Fitting a minibinder to a greasy helical surface with charged edges

An exposed patch of leucine, isoleucine and phenylalanine poses a chemical problem. A binder has to cover a lot of hydrocarbon with side chains of the right shape, while accommodating the charged groups around it. The site here, on a zinc ribbon domain-containing protein from Clostridia, is such a patch: mostly helical, and bordered by lysines, an arginine and a glutamate.

The target sequence is: MDNEKIKEQFEKGIKYKGIGFLLILLSPGPMALLKGSVKYILASIIFGIGVYFERQYKCPVCGHVFDPRVKSKELTYCSNCGKKLQ

The starting binder, 92 residues long, is: GAILKRALRFEIEAMKKKLEELEEEKEKEKKGKGKKKGEHEEEIKMDLAFYRFNLEVARDYAPGAGDDMSPEMRELIEEDFDIMEKIVEALA

Predicted starting complex, target first:
């Protein structure tokens, strides 16, 4: 995989991380709109999908999942395999 | 983008309405006109735990996500945090 492809895939991961964060923020929606046990179930599903998207914040070469707390601009090289990401 | 922004605005409005309901319930309890407290205690504890947990995770992840967001989206995110904090205060 050449450097341009690696950068493209990493940038997709950054986008997915953003989507995951917004889904986590949306998970209280069912809690505010619904009553009974169904609100907890729906909120948990949305939260879980958000976490799944957060885990797409990863190295396209080795698959190492980065800590979502780490800003993307701080990741020039993969901490696991050393490949240049951007 | 535009879909998630609309969803966030809708959720914020839903939580504002929820906050109004919670504040009205507190006023009724202060005046002794409230419902049976025991029937809601477990639900209140579970709701509080969910909102607190969600806030904790979201606040923890916000610095990493914030740099990749538009200024408009950042404003919505801050409004979302603010209303969730008020709901936690009302439930506590």

The binder's first helix lies along target Leu22, Leu26 and Leu33. Its second runs from target Lys39 and Tyr40, past Pro28 and Phe21, to the loop bearing Arg69 and Lys71, and its third covers target Leu25.

All structures here are computed, and every effect comes from a model's assessment of the predicted interface, with nothing measured. Each candidate carries mutations in the binder and is compared with the reference, the best design so far, which is initially the starting binder.

Q: What happens with Glu43 to Ile, Tyr61 to Arg and Ala65 to Trp?

A: Affinity is expected to stay about the same. Ile43 gives up a salt bridge to target Lys39. Arg61 loses the tyrosine's contacts with target Ile24 and Arg69 but pairs with Glu54, while Trp65 spreads over target Lys17 and Phe21. Gains and losses may cancel.

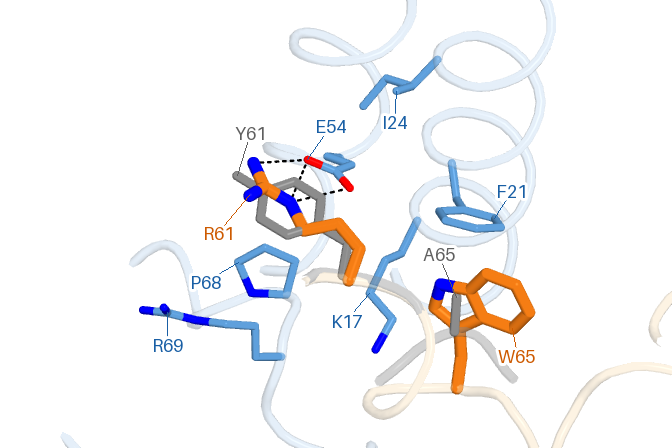
Tyr61 to Arg and Ala65 to Trp near target Lys17, Phe21 and Glu54, with old side chains gray, new ones orange and target residues blue. These views use one predicted model apiece and draw its polar contacts as dashes; the text follows the consensus of the predictions, so the two can differ.

Q: How about Asp47 to Asn with Asp67 to Glu?

A: No real change in stability is predicted. Asn47 replaces a salt bridge to target Lys39 with a hydrogen bond and keeps its bond to Tyr40, so a neutral polar group seems workable. The longer Glu67 trades salt bridges with target Lys71 and Lys73 for one with Lys17, and hydrogen bonds to Ser72.

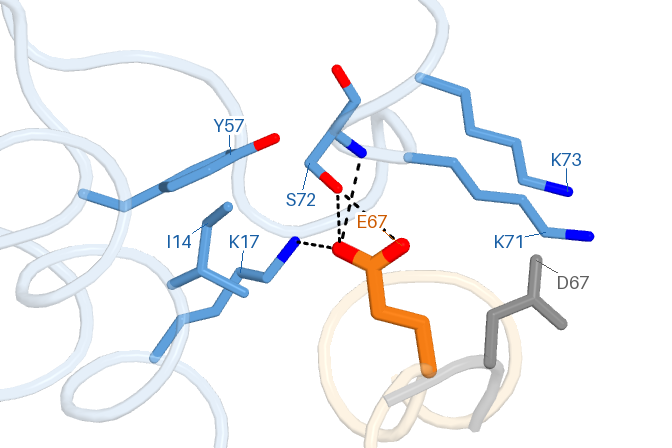
Asp67 to Glu beside target Lys17, Lys71, Ser72 and Lys73.

Q: What do Leu8 to Trp and Tyr61 to His do?

A: They are expected to reduce affinity. Trp8 moves from target Leu26 to Leu22 and Leu25, and binder Glu11 loses its hydrogen bond to the backbone of target Gly29. His61 bonds to target Glu54 but no longer reaches Ile24 or Arg69. The bulky indole may disturb the first helix, though either mutation could be responsible.

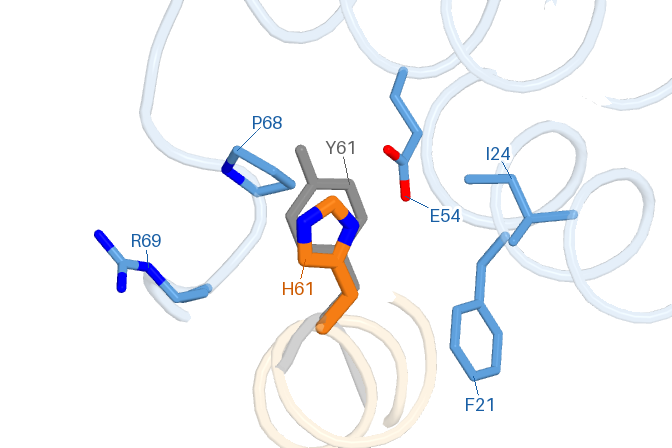
Tyr61 to His with target Phe21, Ile24, Glu54, Pro68 and Arg69.

Q: What comes of Phe50 to Tyr and Met69 to Leu?

A: The complex is predicted to be about as stable as before. Tyr50 keeps the ring's place among target Ser27, Pro28, Met31 and Ala43, adding a hydrogen bond to Ser27. Leu69, in a binder loop, leaves target Gly18 and Leu22 and only grazes Phe21.

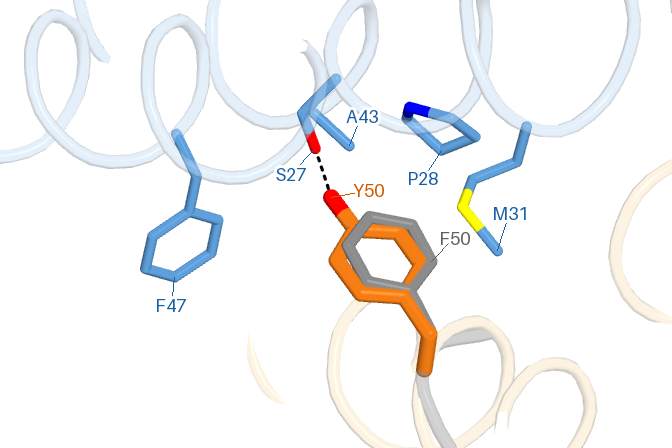
Phe50 to Tyr among target Ser27, Pro28, Met31 and Ala43.

Q: And Leu8 to Phe together with Phe10 to His?

A: This pair is predicted to destabilize the complex. Phe8 reaches target Leu22 and Leu25 as well as Leu26, but binder Leu4 comes away from target Ile19 and Leu22. His10 still meets target Leu33, with a more polar ring. As with tryptophan, a large side chain at position 8 may unsettle its neighbors.

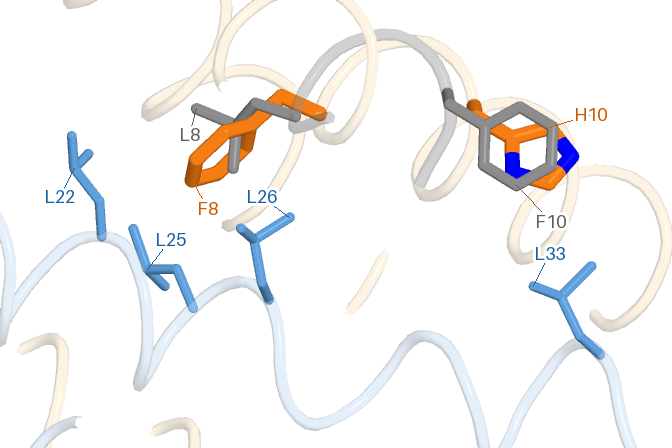
Leu8 to Phe and Phe10 to His against target Leu22, Leu25, Leu26 and Leu33.

Q: What is the effect of Glu43 to Trp, Gly64 to Trp and Asp80 to Tyr?

A: Together they are expected to reduce affinity sharply. Trp43 exchanges the salt bridge with target Lys39 for contact with Gly36 and Tyr40, and Tyr80 lies over target Leu25 and Pro28. Trp64 rests against target Arg69 and Lys71, losing the glycine's backbone hydrogen bond to Lys17. The new nonpolar contacts apparently cannot repay what is disrupted.

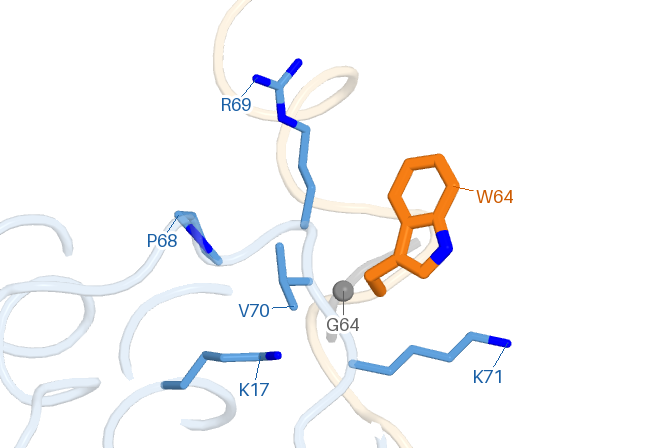
Gly64 to Trp near target Lys17, Arg69 and Lys71.

Q: How does the binder take Tyr51 to Phe and Ile77 to Val?

A: Predicted affinity holds roughly steady. Phe51 covers target Pro28 and Met31 as the tyrosine does, suggesting the hydroxyl is dispensable. The shorter Val77 lets go of target Leu22 but retains Phe21 and Leu25.

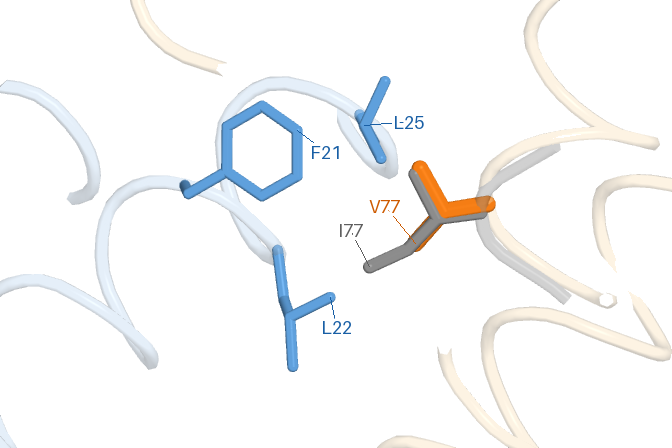
Ile77 to Val facing target Phe21, Leu22 and Leu25.

Q: What follows from Tyr51 to Leu, Asn54 to Leu and Met84 to Phe?

A: They are predicted to leave stability essentially unchanged. Leu51 and Phe84 both stay on target Pro28. Leu54 forfeits hydrogen bonds to target Ser27 and the Ile24 backbone, but keeps Pro28 and gains Phe47. Hydrophobic contact seems able to stand in for those bonds.

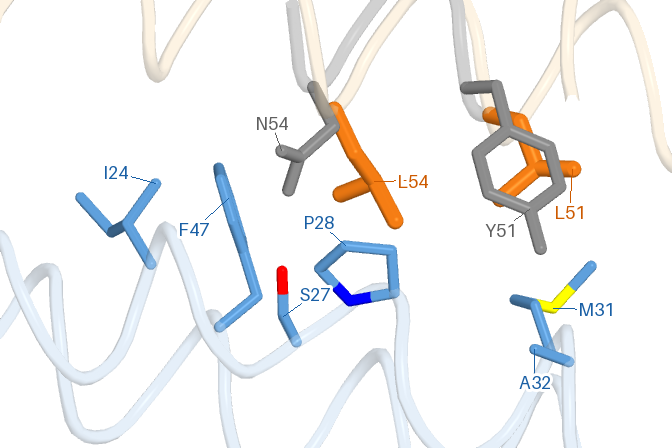
Asn54 to Leu and Tyr51 to Leu around target Ser27, Pro28, Met31 and Phe47.

Q: What about Asp47 to Phe, Tyr51 to Val and Ala62 to Ile?

A: A large loss of stability is predicted. The binder's new Phe47 touches target Met31 and Ala32 but cannot supply the salt bridge to Lys39 or the hydrogen bond to Tyr40. Val51 falls away from target Pro28 and Met31, and Ile62 from Phe21. Losing the polar anchor is a plausible cause, though it is not isolated.

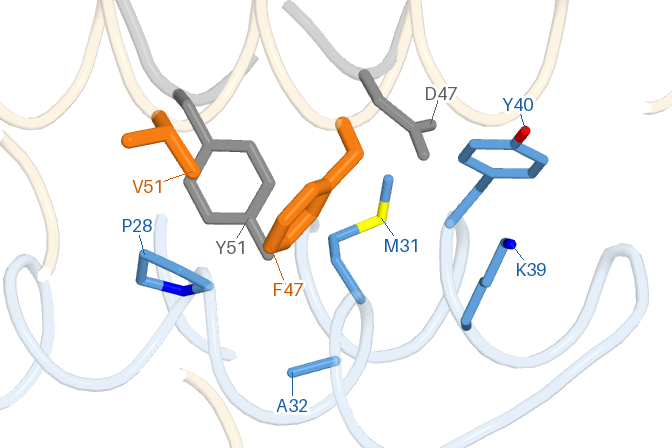
Asp47 to Phe and Tyr51 to Val near target Pro28, Met31, Lys39 and Tyr40.

Q: How does Gly64 to Trp fare alongside Asp80 to Ser?

A: Affinity is expected to fall steeply. Ser80 maintains contact with target Leu25. Trp64 lies against target Lys17, Arg69 and Lys71 without the backbone bond to Lys17, and binder Asp60 loses its close fit to Arg69. Both candidates with Trp64 suggest a shortage of room here, although both also mutate position 80.

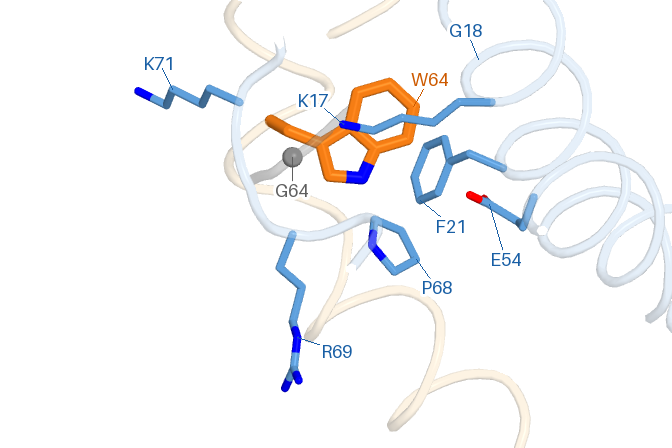
Gly64 to Trp with target Lys17, Phe21, Arg69 and Lys71.

Q: What results from Glu11 to Phe, Met15 to Glu and Tyr61 to Phe?

A: The combination is predicted to destabilize the complex. Phe11 adds contact with target Pro28 but cannot hydrogen bond to the Gly29 backbone. Glu15 places a charge at the fringe of the nonpolar patch, near target Ala32. Phe61 keeps the tyrosine's partners except target Arg69. The lost hydrogen bond is one possible explanation.

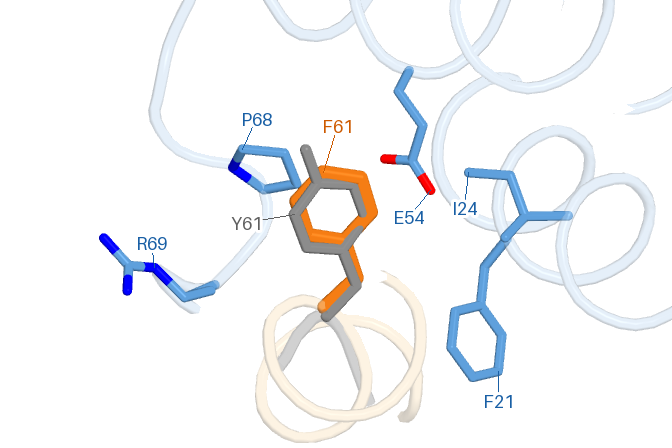
Tyr61 to Phe beside target Phe21, Ile24, Glu54, Pro68 and Arg69.

Q: Where do Ala14 to Leu and Phe81 to Ser lead?

A: Little difference in affinity is expected. Leu14 stays on target Leu33, which binder Phe10 now leaves, and Ser81 has no lasting hold on target Leu25. The bond between binder Glu11 and target Gly29 also disappears, so losing it is evidently not always costly.

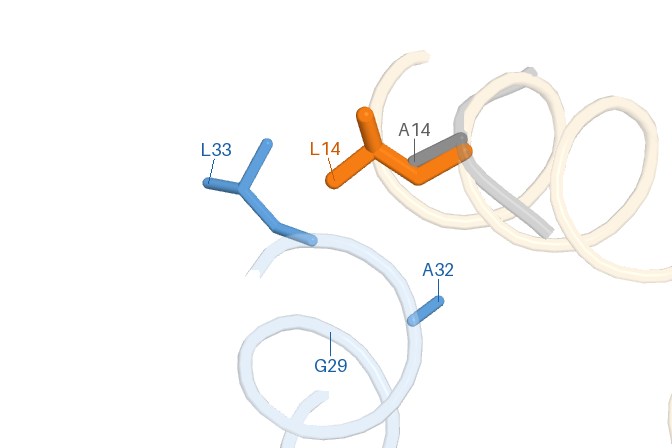
Ala14 to Leu near target Gly29, Ala32 and Leu33.

Q: What happens with Ala58 to Gly and Phe81 to Leu?

A: This pair is expected to enhance affinity, and the candidate becomes the reference. Gly58, like the alanine, only skims target Phe21 and Leu25, and Leu81 touches Leu25 more lightly than the ring does. Binder Glu11 gains target Pro28, while Val57 and Tyr61 lose Ile24. Smaller side chains might let the helices settle differently, but the contacts do not explain the gain.

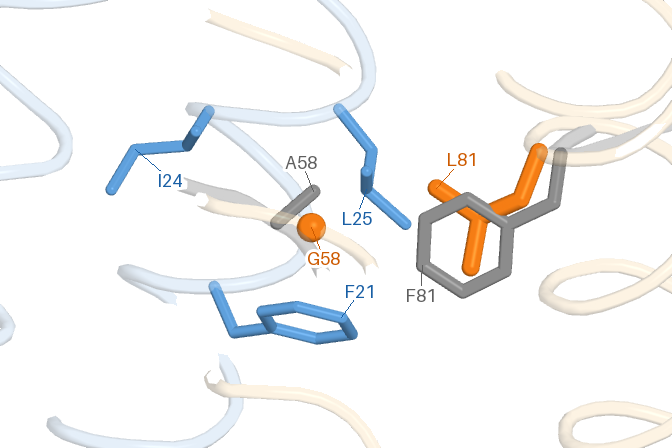
Ala58 to Gly and Phe81 to Leu opposite target Phe21, Ile24 and Leu25.

Q: With Gly58 and Leu81 in place, what do Phe10 to Met and Tyr61 to Phe do?

A: Stability is predicted to match the reference closely. Met10 drifts off target Leu33, while Phe61 preserves contact with target Phe21, Glu54, Pro68 and Arg69. Neither the ring at position 10 nor the hydroxyl at 61 appears essential.

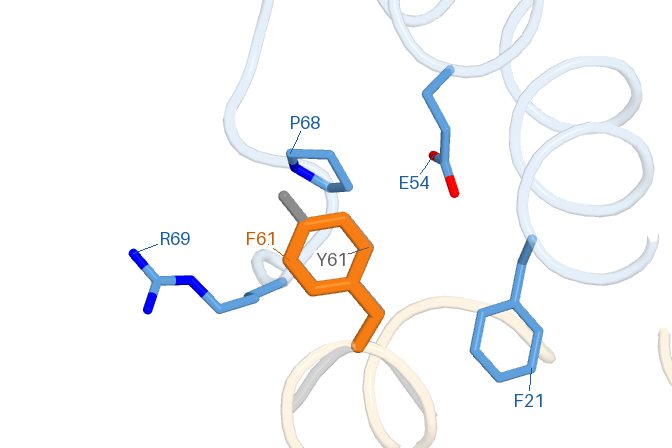
Tyr61 to Phe among target Phe21, Glu54, Pro68 and Arg69.

Q: How about Leu4 to Val, Glu43 to Ala and Asp47 to Ser?

A: These mutations are expected to reduce affinity. Val4 keeps target Leu22 but loses Ile19. Ala43 and Ser47 remove both salt bridges to target Lys39, and the hydrogen bond to Tyr40 goes too. Earlier candidates tolerate losing either bridge, so leaving that lysine without a polar partner may be the problem.

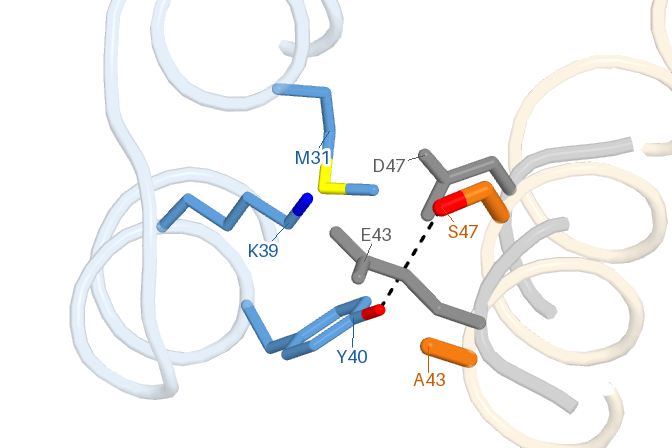
Asp47 to Ser and Glu43 to Ala near target Met31, Lys39 and Tyr40.

Q: What is the effect of Ala65 to Lys and Ile77 to Leu?

A: They are predicted to destabilize the complex severely. Lys65 leaves target Phe21 and brings a positive charge near Lys71, while binder Asp60 loses its salt bridge to target Arg69. Leu77 keeps target Phe21 and Leu22 but drops Leu25. Charge repulsion, poorer leucine packing or both could be at work.

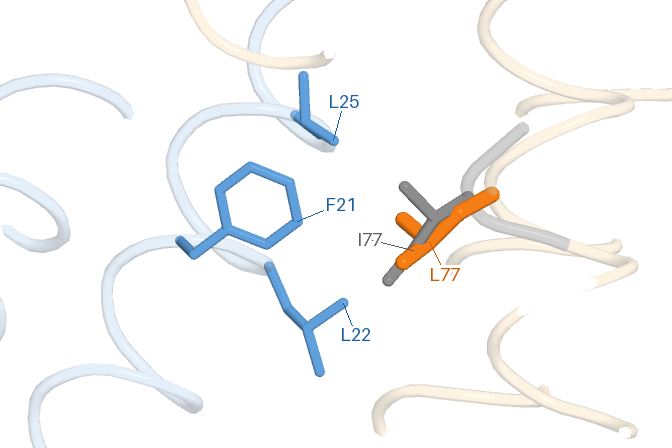
Ile77 to Leu facing target Phe21, Leu22 and Leu25.

Q: What comes of Tyr51 to Phe, Asn54 to Phe and Tyr61 to Leu?

A: The trio is predicted to stabilize the complex, making this candidate the reference. Phe54 replaces the asparagine's hydrogen bonds with a ring nestled among target Ser27, Pro28, Ala43 and Phe47, and binder Phe50 shifts toward target Tyr40. Phe51 stays on target Pro28 and Met31, while Leu61 retains only target Phe21 and Pro68. Filling the hollow at position 54 is an appealing explanation, but the three mutations share the credit.

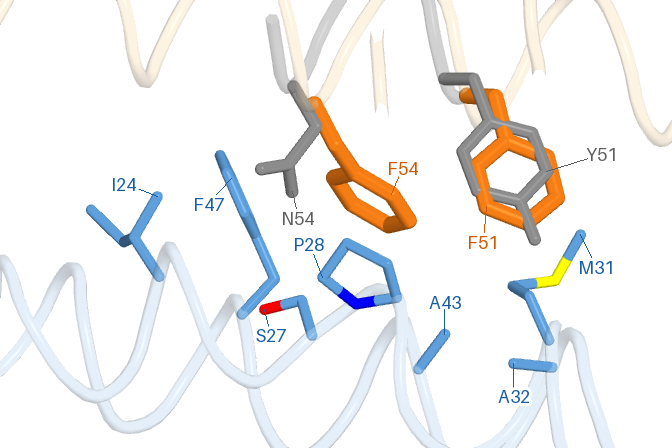
Asn54 to Phe and Tyr51 to Phe around target Ser27, Pro28, Met31, Ala43 and Phe47.

Q: From this reference, what do Lys18 to Ser, Phe54 to Leu and Gly64 to Leu do?

A: They are expected to reduce affinity greatly. Ser18 hardly reaches target Ala32. Leu54 gains target Ile24 but surrenders Ser27 and Ala43, which binder Phe50 moves back to cover. Leu64 meets target Arg69 and Lys71 and loses the backbone bond to Lys17. Since Leu54 is tolerated in an earlier candidate, replacing the glycine is the stronger suspect.

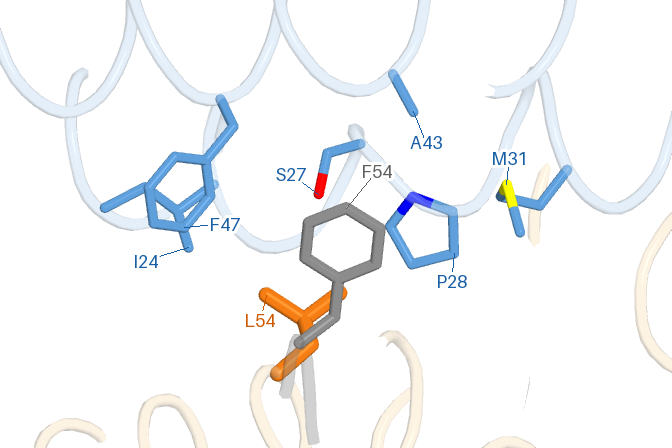
Phe54 to Leu among target Ile24, Ser27, Pro28, Ala43 and Phe47.

Q: And Phe51 to Ser with Asp68 to Glu?

A: Predicted affinity is about unchanged, so the reference stays. Ser51 loses touch with target Pro28 and Met31, while the longer Glu68 reaches onto target Ile14. Either that contact compensates, or position 51 matters little when neighboring rings cover the same patch.

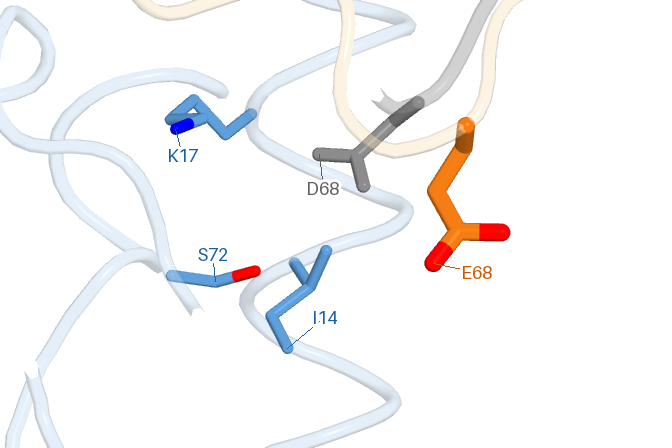
Asp68 to Glu near target Ile14, Lys17 and Ser72.

The best design overall carries Tyr51 to Phe, Asn54 to Phe, Ala58 to Gly, Tyr61 to Leu and Phe81 to Leu. It is expected to enhance affinity over the starting binder, and its interface is predicted with confidence.

Its sequence is: GAILKRALRFEIEAMKKKLEELEEEKEKEKKGKGKKKGEHEEEIKMDLAFFRFFLEVGRDLAPGAGDDMSPEMRELIEEDLDIMEKIVEALA

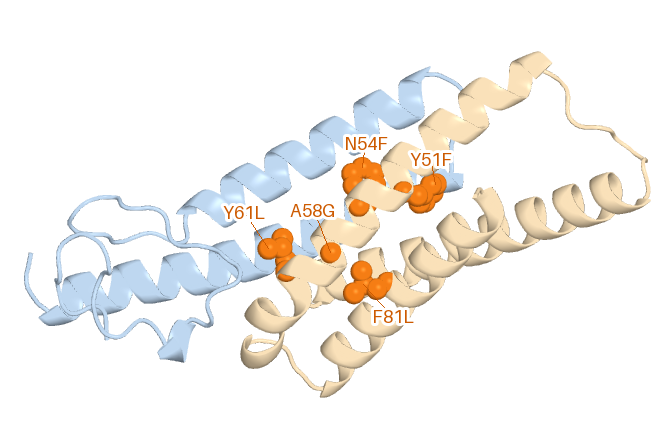
The whole final complex, with the target pale blue, the binder pale orange and side chains that differ from the start as orange spheres.

So what does this target want? The predictions favor a hydrophobic center, with binder Phe50 and Phe54 covering the target surface around Pro28, Met31, Tyr40 and Phe47. Aliphatic side chains suit the rest of the patch: binder Leu4, Leu61, Ile77 and Leu81 against target Ile19, Phe21, Leu22 and Leu25, with a small residue at binder position 58. Positions 51 and 61 accept some variety.

At the edges, the predictions favor polar partners for the target's basic residues: binder Glu43 and Asp47 for Lys39, Asp60 for Arg69, and Asp67 for Lys71 and Lys73. Binder position 64 is best left as glycine, with its backbone bonded to target Lys17. Though each is seen only alongside other mutations, the things to avoid are bulk at binder position 64, aromatic rings at 8, a side chain at 47 that cannot bond to target Lys39 or Tyr40, and a positive charge at 65 beside the target's basic loop.